Designing a minibinder against SarZ

The binder covers a surface of the transcriptional regulator SarZ that combines a hydrophobic patch on its helices, a cluster of basic side chains and a polar loop.

The target sequence is: MNQRENTFSVERPEDSLGFLLWQVTNLWQREIKKALEQYGLTHSQFVLMASIHWLTIHNKEVTQILLSNHTKIDPMTTSTVLRTLQQKDLIQRQEHLTDTRAKTVGLTNEGKKIIKKAVLTVETFDIDFFSALDSKTTDFSKNLQTLLLPK

The starting binder, a helical protein of 93 residues, is: MSEKEELIEMLEEIIKIARIRRADAQVTSSIYVLMMRIKEKLSYNDLEDIFEYLAYFYKDQGSKFTKEELELIKKALKLAAKFLKEFKAKANQ

In silico complex, binder last:
Amino acid sequence: MNQRENTFSVERPEDSLGFLLWQVTNLWQREIKKALEQYGLTHSQFVLMASIHWLTIHNKEVTQILLSNHTKIDPMTTSTVLRTLQQKDLIQRQEHLTDTRAKTVGLTNEGKKIIKKAVLTVETFDIDFFSALDSKTTDFSKNLQTLLLPK
Amino acid sequence: MSEKEELIEMLEEIIKIARIRRADAQVTSSIYVLMMRIKEKLSYNDLEDIFEYLAYFYKDQGSKFTKEELELIKKALKLAAKFLKEFKAKANQ
Repeated sequence: MNQRENTFSVERPEDSLGFLLWQVTNLWQREIKKALEQYGLTHSQFVLMASIHWLTIHNKEVTQILLSNHTKIDPMTTSTVLRTLQQKDLIQRQEHLTDTRAKTVGLTNEGKKIIKKAVLTVETFDIDFFSALDSKTTDFSKNLQTLLLPK
Repeated sequence: MSEKEELIEMLEEIIKIARIRRADAQVTSSIYVLMMRIKEKLSYNDLEDIFEYLAYFYKDQGSKFTKEELELIKKALKLAAKFLKEFKAKANQ
């Protein structure tokens, strides 16, 4: 007899919320990556640039750690991606005169030009991608926000 | 001892203090990794990140530390800033 034990607590893969989240995230990220190729941006580069823009127009002092916390990207990955963006002349860092304050981060003029176009492209895709939820989009957003709350 | 060794000793103590005070765990772990890297070789980028993470503790999480602990973080900030200025001075020569 060659019966195999079912190690999993579910009968089907689609009964696992974690696996569903993994699948949806991969589909979504694959299409966004393709959409961003025309701008020469990775998804992480886009998220950080869009976040710099958002935080700046809302009068926040933008630092590396604020960006890490805002995006949920870890601090060392955030630092690495920001250095790449600085090398591409898409962001700039401004030093403070005191020895105890973090640098502020802002978009360059070229960075602003690119991110305004890239945001429209991503927003257009997001509208299409999430349209499958139809009238349930608001409830989906609320459920995601619940999962972001600290425990 | 050298200024590099002095910075490393301060970072070791700051990491211990940050864990006791329950400061940001991801930032604390990042300082540990960068400390291990600068033990092998100083680099501008690693020192710059160390500075940014210490500044976050000092400014944004300062209420988690005692006055004496904040003075230690400030000393480490000043020493890291000194190294960064030295890197820039050599690049301009």

Nothing here is measured in a laboratory: structures and effects on binding are all computed. Each mutant is built from the working design, meaning the best binder so far, and compared with it. All replacements are in the binder.

1. Binder helix 3 receives N45G, E48D, F51Y and Y58S. Its Asn45 hydrogen-bonds to target Arg83, and its Glu48 forms salt bridges with target Arg83, Arg93 and Lys103. Its Phe51 and Tyr58 rest on target Thr100, the former also on Asp99. Should this mutant bind worse than the starting design? Yes, it is predicted to be far worse and is dropped. No reliable bound arrangement emerges. Glycine may destabilize the helix while glycine and serine remove contact surface, but no single replacement can be blamed.

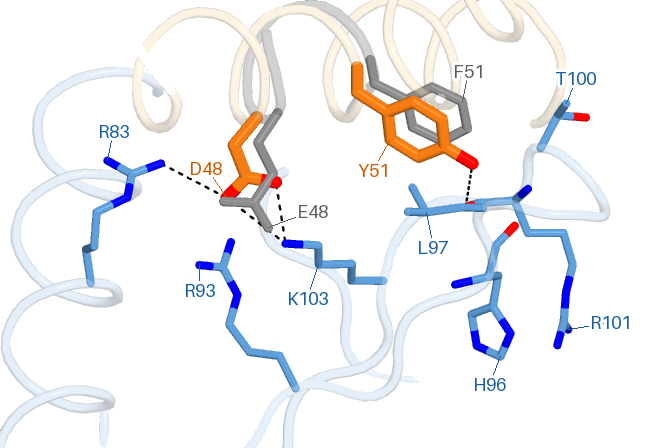
E48D and F51Y, with old side chains gray and new ones orange, are shown near target residues in blue, including Arg83, Arg93, Thr100 and Lys103. Dashes in these pictures mark polar contacts in a single prediction; the description keeps to bonds found in a majority of the models.

2. Binder Lys59, on helix 3, lies near the positive charge of target Arg101. If you try K59N, what do you anticipate? An improvement is predicted, and this becomes the working design. The asparagine hydrogen-bonds to the backbone of target Thr100, so the gain probably comes from exchanging a repulsion for a polar contact.

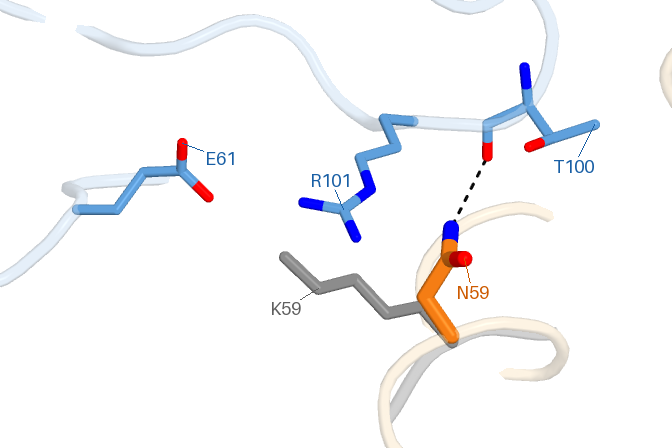
K59N is shown with target Glu61, Thr100 and Arg101.

3. Binder Val27, on helix 2, only grazes target Ile65 and Pro75. Does V27I weaken or strengthen the grip? Neither, by prediction, so valine stays. Isoleucine settles against both residues, and binder Asp49 and Glu52 gain contact with target Gln64. The contacts do not explain why no benefit follows.

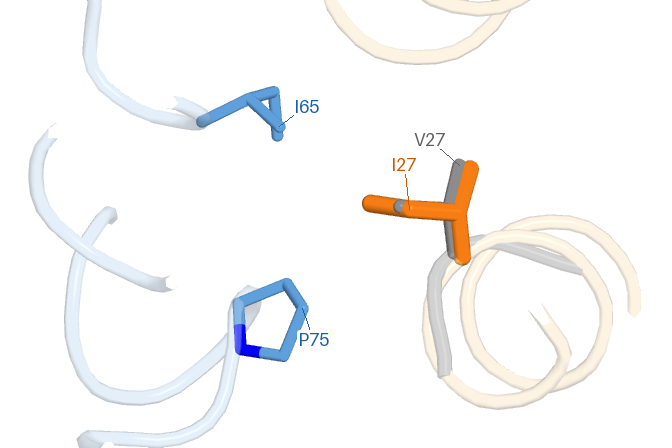
V27I is shown with target Ile65 and Pro75.

4. F51H, E52Q and Y53I alter the middle of helix 3. Binder Phe51 lies against target Asp99 and Thr100. Binder Glu52 touches target Ala102 and Lys103, and binder Tyr53 touches target Ile65 and Pro75, each also making a hydrogen bond to the target backbone. How does binding shift, if at all? Predicted binding shifts upward, and all three are kept. Histidine bonds to the backbone of target Asp99, glutamine retains the bond to the Lys103 backbone and meets target Gln64, and isoleucine hardly reaches Ile65. Binder Tyr44 and Asp49 gain hydrogen bonds to target Lys103 and Gln64, respectively. The added polar contacts may outweigh the lost packing.

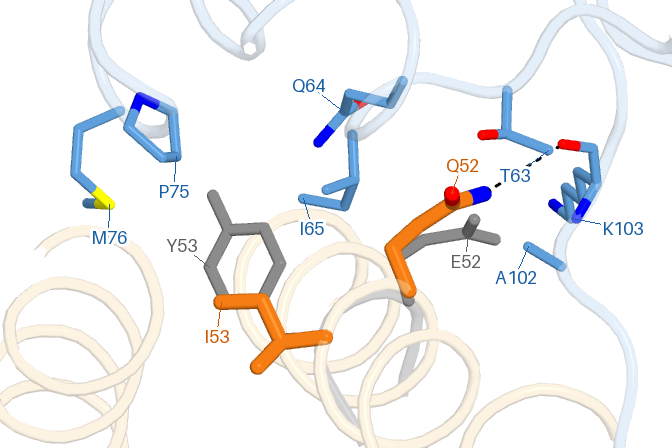
E52Q and Y53I are shown with target residues including Gln64, Ile65, Pro75, Ala102 and Lys103.

5. S2T and E9A change binder positions with no lasting target contact, while L77A shortens a helix 4 leucine that rests on target Thr100. Should this mutant bind worse? No, it is expected to bind about the same, and the working design stands. Alanine only brushes target Asp99, binder Lys74 leaves target Thr100, and binder Gln52 loses its bond to the target Lys103 backbone. These contacts appear dispensable.

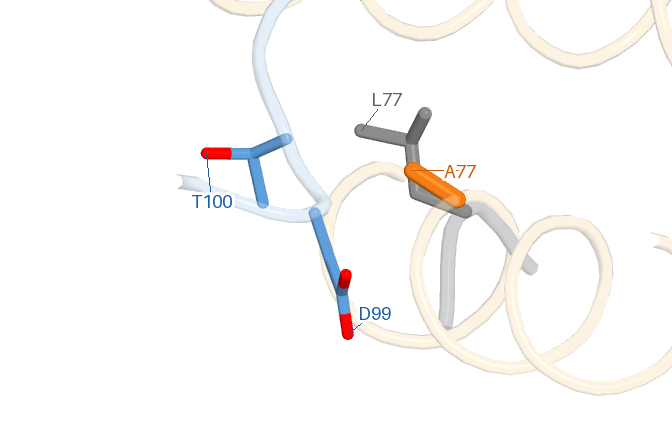
L77A is shown with target Asp99 and Thr100.

6. Binder Glu48 now pairs with target Arg83 and Lys103, whereas Met10 and Ile20 on binder helix 1 are outside the interface. What would you expect from M10Y, I20F and E48D? Essentially no change is predicted, and none is kept. Aspartate bridges to target Arg93 as well, though binder Gln52 again loses its bond to target Lys103. Either acid seems to suit this basic cluster, so E48D alone is unlikely to explain the first mutant.

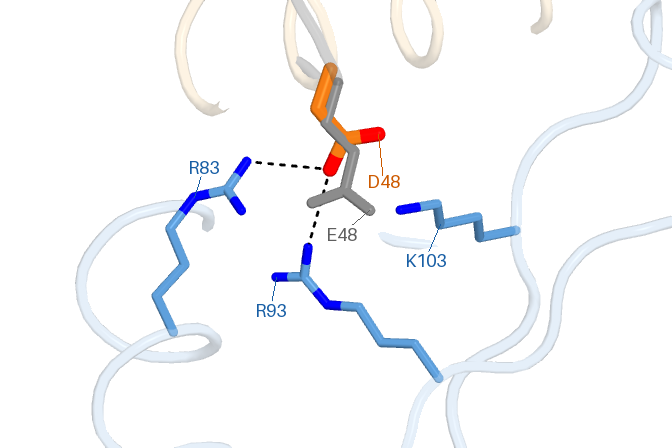
E48D is shown with target Arg83, Arg93 and Lys103.

7. The binder's loop residue Asp24 skims target Asn69, its Ser30 on helix 2 sits against target Pro75 and Met76, and its Lys85 on helix 4 pairs with target Asp99. Do D24N, S30A and K85R loosen or tighten the grip? They tighten the predicted grip and enter the working design. Asparagine hydrogen-bonds to target Asn69, while alanine and arginine keep the existing partners. The new bond may help, as may alanine's liking for helices and nonpolar neighbours, but the contributions cannot be separated.

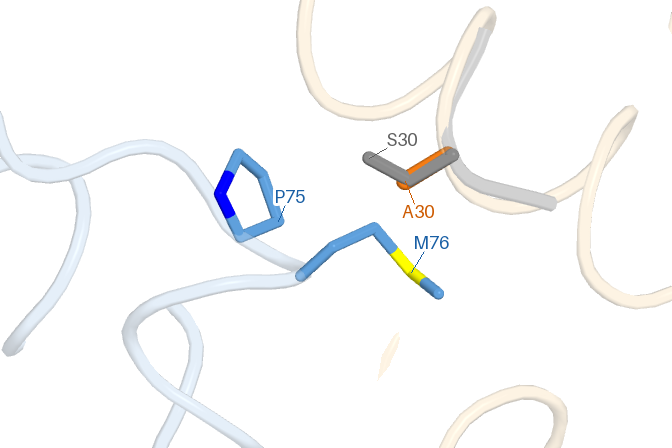
S30A is shown with target Pro75 and Met76.

8. Binder Glu3, on helix 1, has no regular partner on the target. How does binding move with E3D? Computed binding hardly moves, and glutamate stays. The aspartate also lies outside the interface and carries the same charge, which probably explains the result.

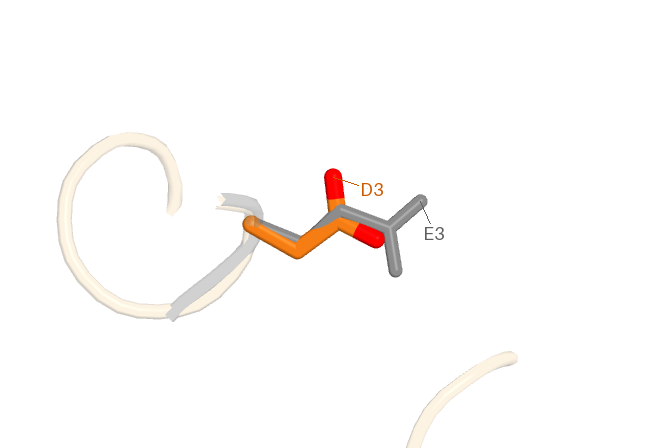
E3D is shown, with no target residue near enough to draw.

9. Consider V33K, N45D, G62A and L77A. Binder Val33 grazes target Met76, and binder Gly62 has no steady partner. Binder Asn45 hydrogen-bonds to target Arg83, and binder Leu77 meets target Thr100. Should this mutant fall below the working design? No, its predicted binding is about equal, and it is set aside. Aspartate forms a salt bridge with target Arg83 and keeps the backbone hydrogen bond, while lysine finds no partner. Packing at binder position 77 fades, and binder Gln52 loses its bonds to the target backbone. Gains and losses may cancel, or all may be small.

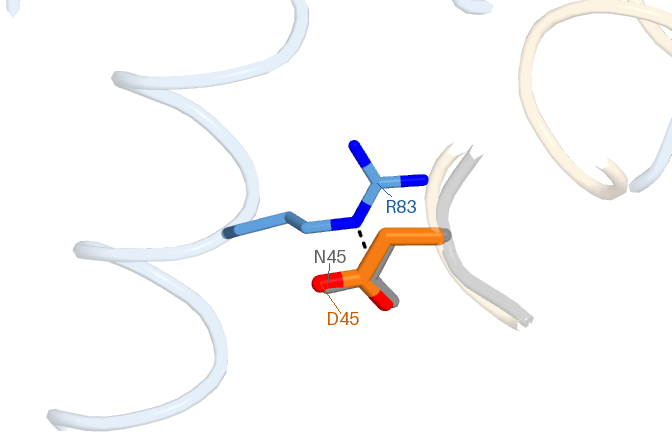
N45D is shown with target Arg83.

10. Binder Lys16, Glu40 and Lys64, on helices 1, 2 and 3, make no sustained target contact. What do you anticipate from K16A, E40K and K64L? The prediction is essentially unchanged, as is the working design. The new side chains also stay clear of the target, suggesting that charge at these positions matters little.

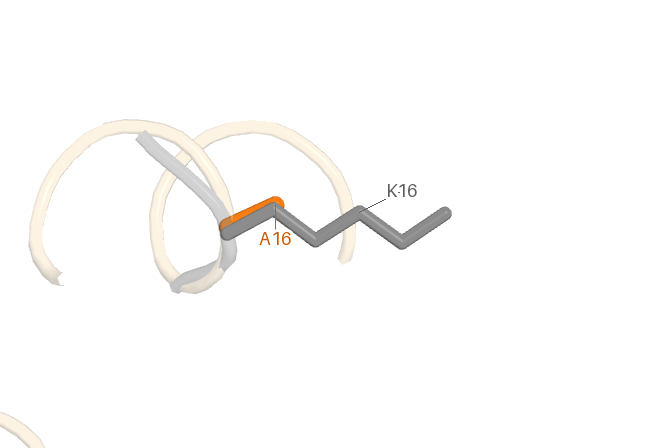
K16A is shown, with no target residue within drawing range.

11. K4R and L79T fall outside the interface. They accompany L34Y, where the helix 2 leucine touches target Met76, and E48D, where glutamate pairs with target Arg83 and Lys103. Does this set weaken or strengthen binding? It strengthens modelled binding, and all four are carried forward. Tyrosine lies against target Met76, binder Val33 closes in beside it, and aspartate adds target Arg93, although binder Gln52 loses its bonds to the target backbone. Since E48D brings no gain in mutant 6, fuller coverage of the methionine is a plausible but unproven cause.

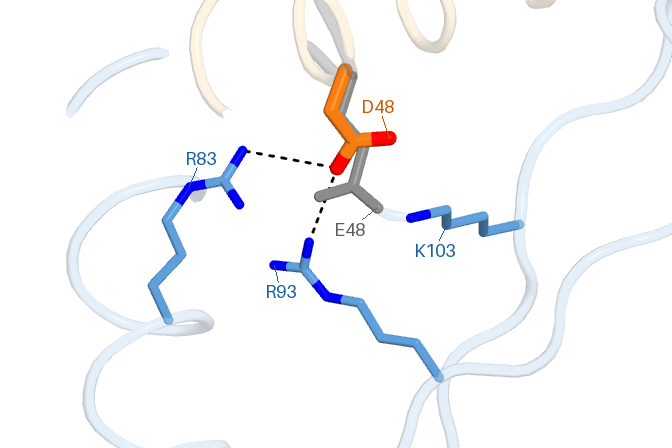
E48D is shown among target Arg83, Arg93 and Lys103.

12. Binder Tyr34 covers target Met76, binder His51 bonds to the backbone of target Asp99, and binder Leu77 touches target Thr100. Which way, if any, does binding shift with Y34F, H51D and L77Y? It shifts sharply downward in the prediction, and the mutant is discarded. Phenylalanine scarcely reaches the methionine, aspartate makes no lasting contact, and binder Ala81 and Arg85 let go of target Asp99. The new tyrosine does engage target Asp99 and Thr100. Its bulk may displace its neighbours, or the new acid may repel that loop.

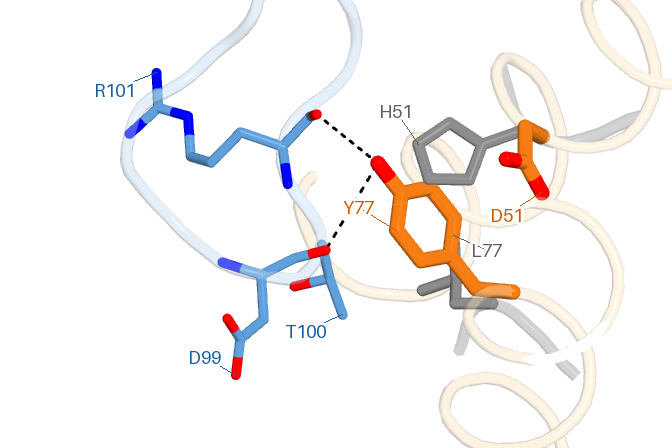
L77Y and H51D are shown with target Asp99, Thr100 and Arg101.

13. Binder Gln26, on helix 2, rests on target Pro75. On helix 3, binder Gln52 meets target Ala102, and binder Tyr56 touches target Ile65 and hydrogen-bonds to target Asn69. Should Q26M, Q52E and Y56S make binding worse? Yes, it is predicted to be worse, so they are not kept. Methionine adds contact with target Asp74, and glutamate bonds to the target Lys103 backbone. Serine still touches target Ile65 but loses Asn69, and binder Ala30 parts from target Met76. Those losses, or the added charge, may be responsible.

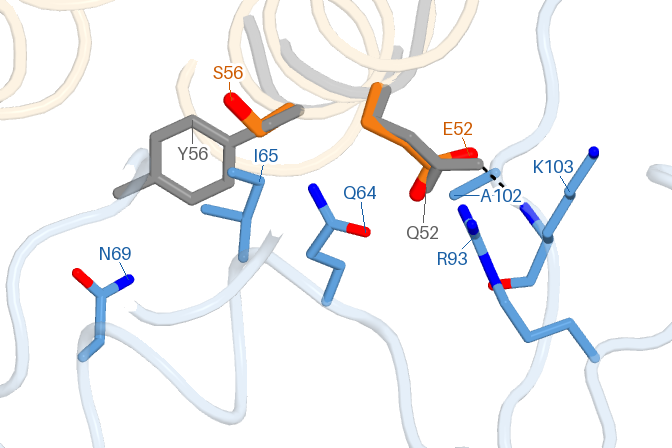
Q52E and Y56S are shown with target residues including Gln64, Ile65, Asn69, Ala102 and Lys103.

14. Binder Asp49, on helix 3, hydrogen-bonds to target Gln64 and Ser79 and pairs with target Arg83. Binder Gln52 meets target Ala102, and binder Tyr56 meets target Ile65 and Asn69. What would follow from D49L, Q52G and Y56Q? A steep decline is predicted, and the working design stays. The complex is too uncertain for contacts to be assigned. Leucine cannot supply aspartate's polar bonds and glycine tends to loosen helices, so either could contribute, as could losing the aromatic ring.

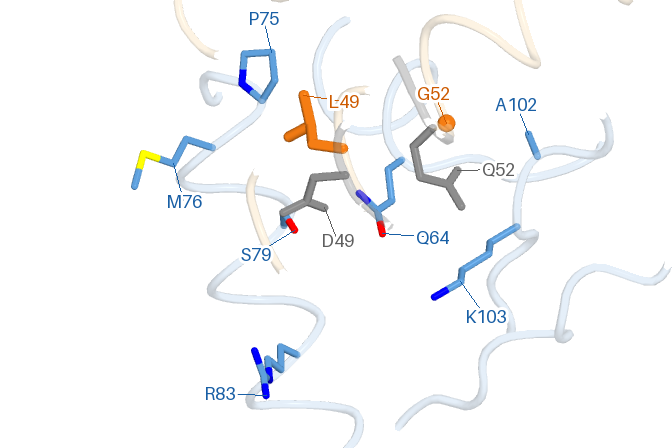
D49L and Q52G are shown with target residues including Gln64, Ser79, Arg83 and Ala102.

15. Binder Ala30 sits on target Pro75 and Met76, and binder Gln52 on target Ala102, while binder Asn59 bonds to the target Thr100 backbone. Do A30S, Q52E and N59D weaken or strengthen the grip? They are expected to weaken it and are dropped. Serine keeps the same neighbours, glutamate bonds to the target Lys103 backbone, and aspartate trades the Thr100 bond for a salt bridge with target Arg101. Binder Tyr44 loses its bond to target Lys103. Q52E again accompanies a decline, perhaps because a charge there is costly to strip of water, but it is not tested alone.

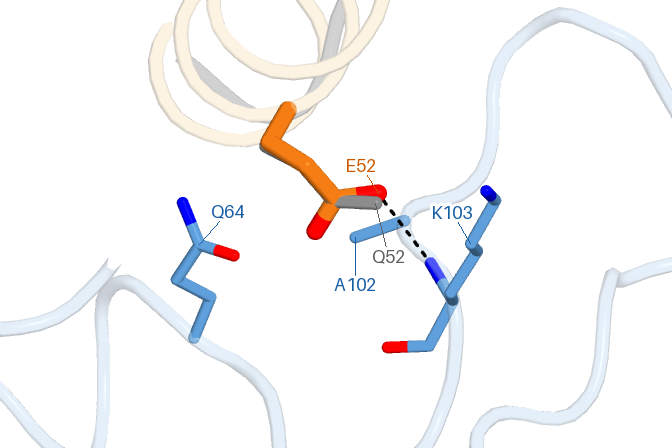
Q52E is shown with target Gln64, Ala102 and Lys103.

16. Binder Tyr34 covers target Met76. On helix 3, binder Tyr44 hydrogen-bonds to target Lys103, and binder Ala55 fits against target Arg101 and Ala102. How does binding respond to Y34V, Y44E and A55Q? Computed binding falls a long way, and the mutant is rejected. Valine and glutamine keep their predecessors' partners, but glutamate holds none, and binder Tyr58 leaves target Thr100. The lost hydrogen bond, thinner cover over the methionine and crowding by glutamine are all possible causes.

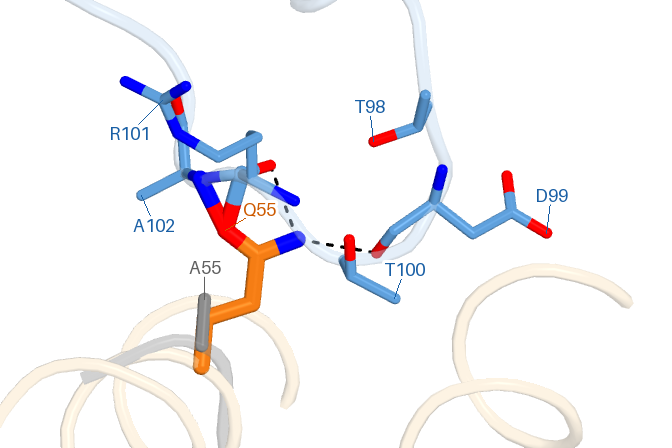
A55Q is shown with the target segment from Thr98 to Ala102.

17. Binder Asn45 hydrogen-bonds to target Arg83, binder Ile53 just reaches target Ile65, and binder Lys74 on helix 4 leans on target Thr100. Should a mutant with N45Y, I53M and K74S bind worse than the working design? Yes, weaker binding is predicted, and it is not kept. Methionine settles onto target Ile65 and Pro75, but serine nearly loses Thr100. Tyrosine touches target Arg83 without hydrogen bonding, and binder Asp48 loses its salt bridge to that arginine. Disrupting this polar network probably costs more than the packing returns.

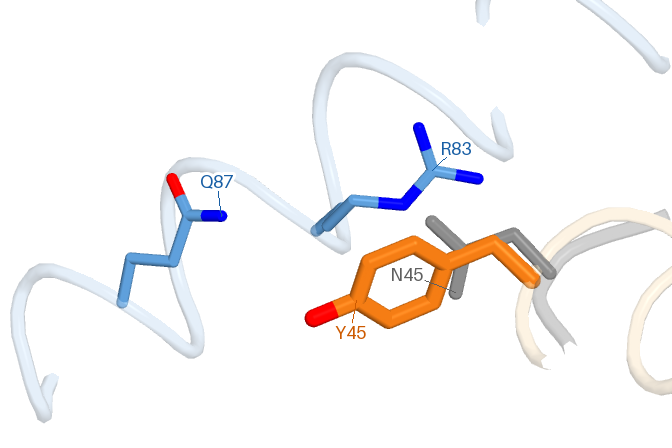
N45Y is shown with target Arg83 and Gln87.

The best design overall is mutant 11, which has a confidently modelled interface and is predicted to bind far better than the start. It carries K4R, D24N, S30A, L34Y, E48D, F51H, E52Q, Y53I, K59N, L79T and K85R.

Its sequence is: MSEREELIEMLEEIIKIARIRRANAQVTSAIYVYMMRIKEKLSYNDLDDIHQILAYFYNDQGSKFTKEELELIKKALKTAAKFLREFKAKANQ

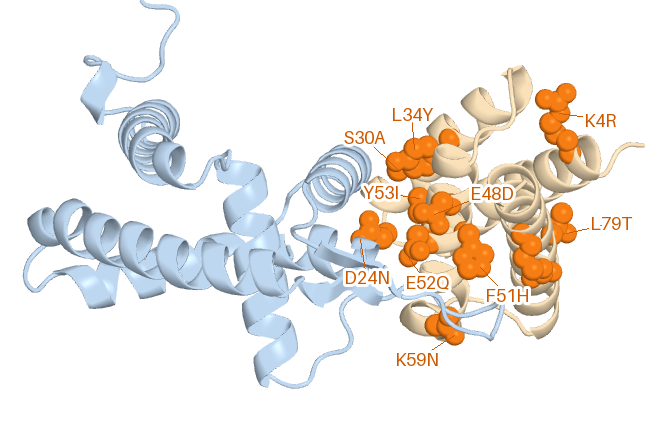
The final complex is shown with the target pale blue, the binder pale orange and the side chains that differ from the start as orange spheres.

The predictions favor an interface centred on binder helix 3, though most evidence comes from grouped replacements. Facing target Arg83, Arg93 and Lys103, they favor acids at binder positions 48 and 49, asparagine or aspartate at 45, and tyrosine at 44. Along the target's Asp99 to Ala102 loop, they favor the binder's polar His51, Gln52 and Asn59, a small residue at 55, Tyr58 for packing and a basic residue at 85. Around target Pro75 and Met76, they favor binder Ala30 and Tyr34, while binder Asn24 and Tyr56 supply hydrogen bonds to target Asn69.

The predictions argue against lysine at binder position 59 and, less directly, against acids at 44, 51, 52 or 59, glycine at 45 or 52, and bulky or nonpolar residues that break the network around target Arg83. Extra packing on target Ile65 and Pro75 shows no predicted benefit, nor do replacements confined to positions outside the interface.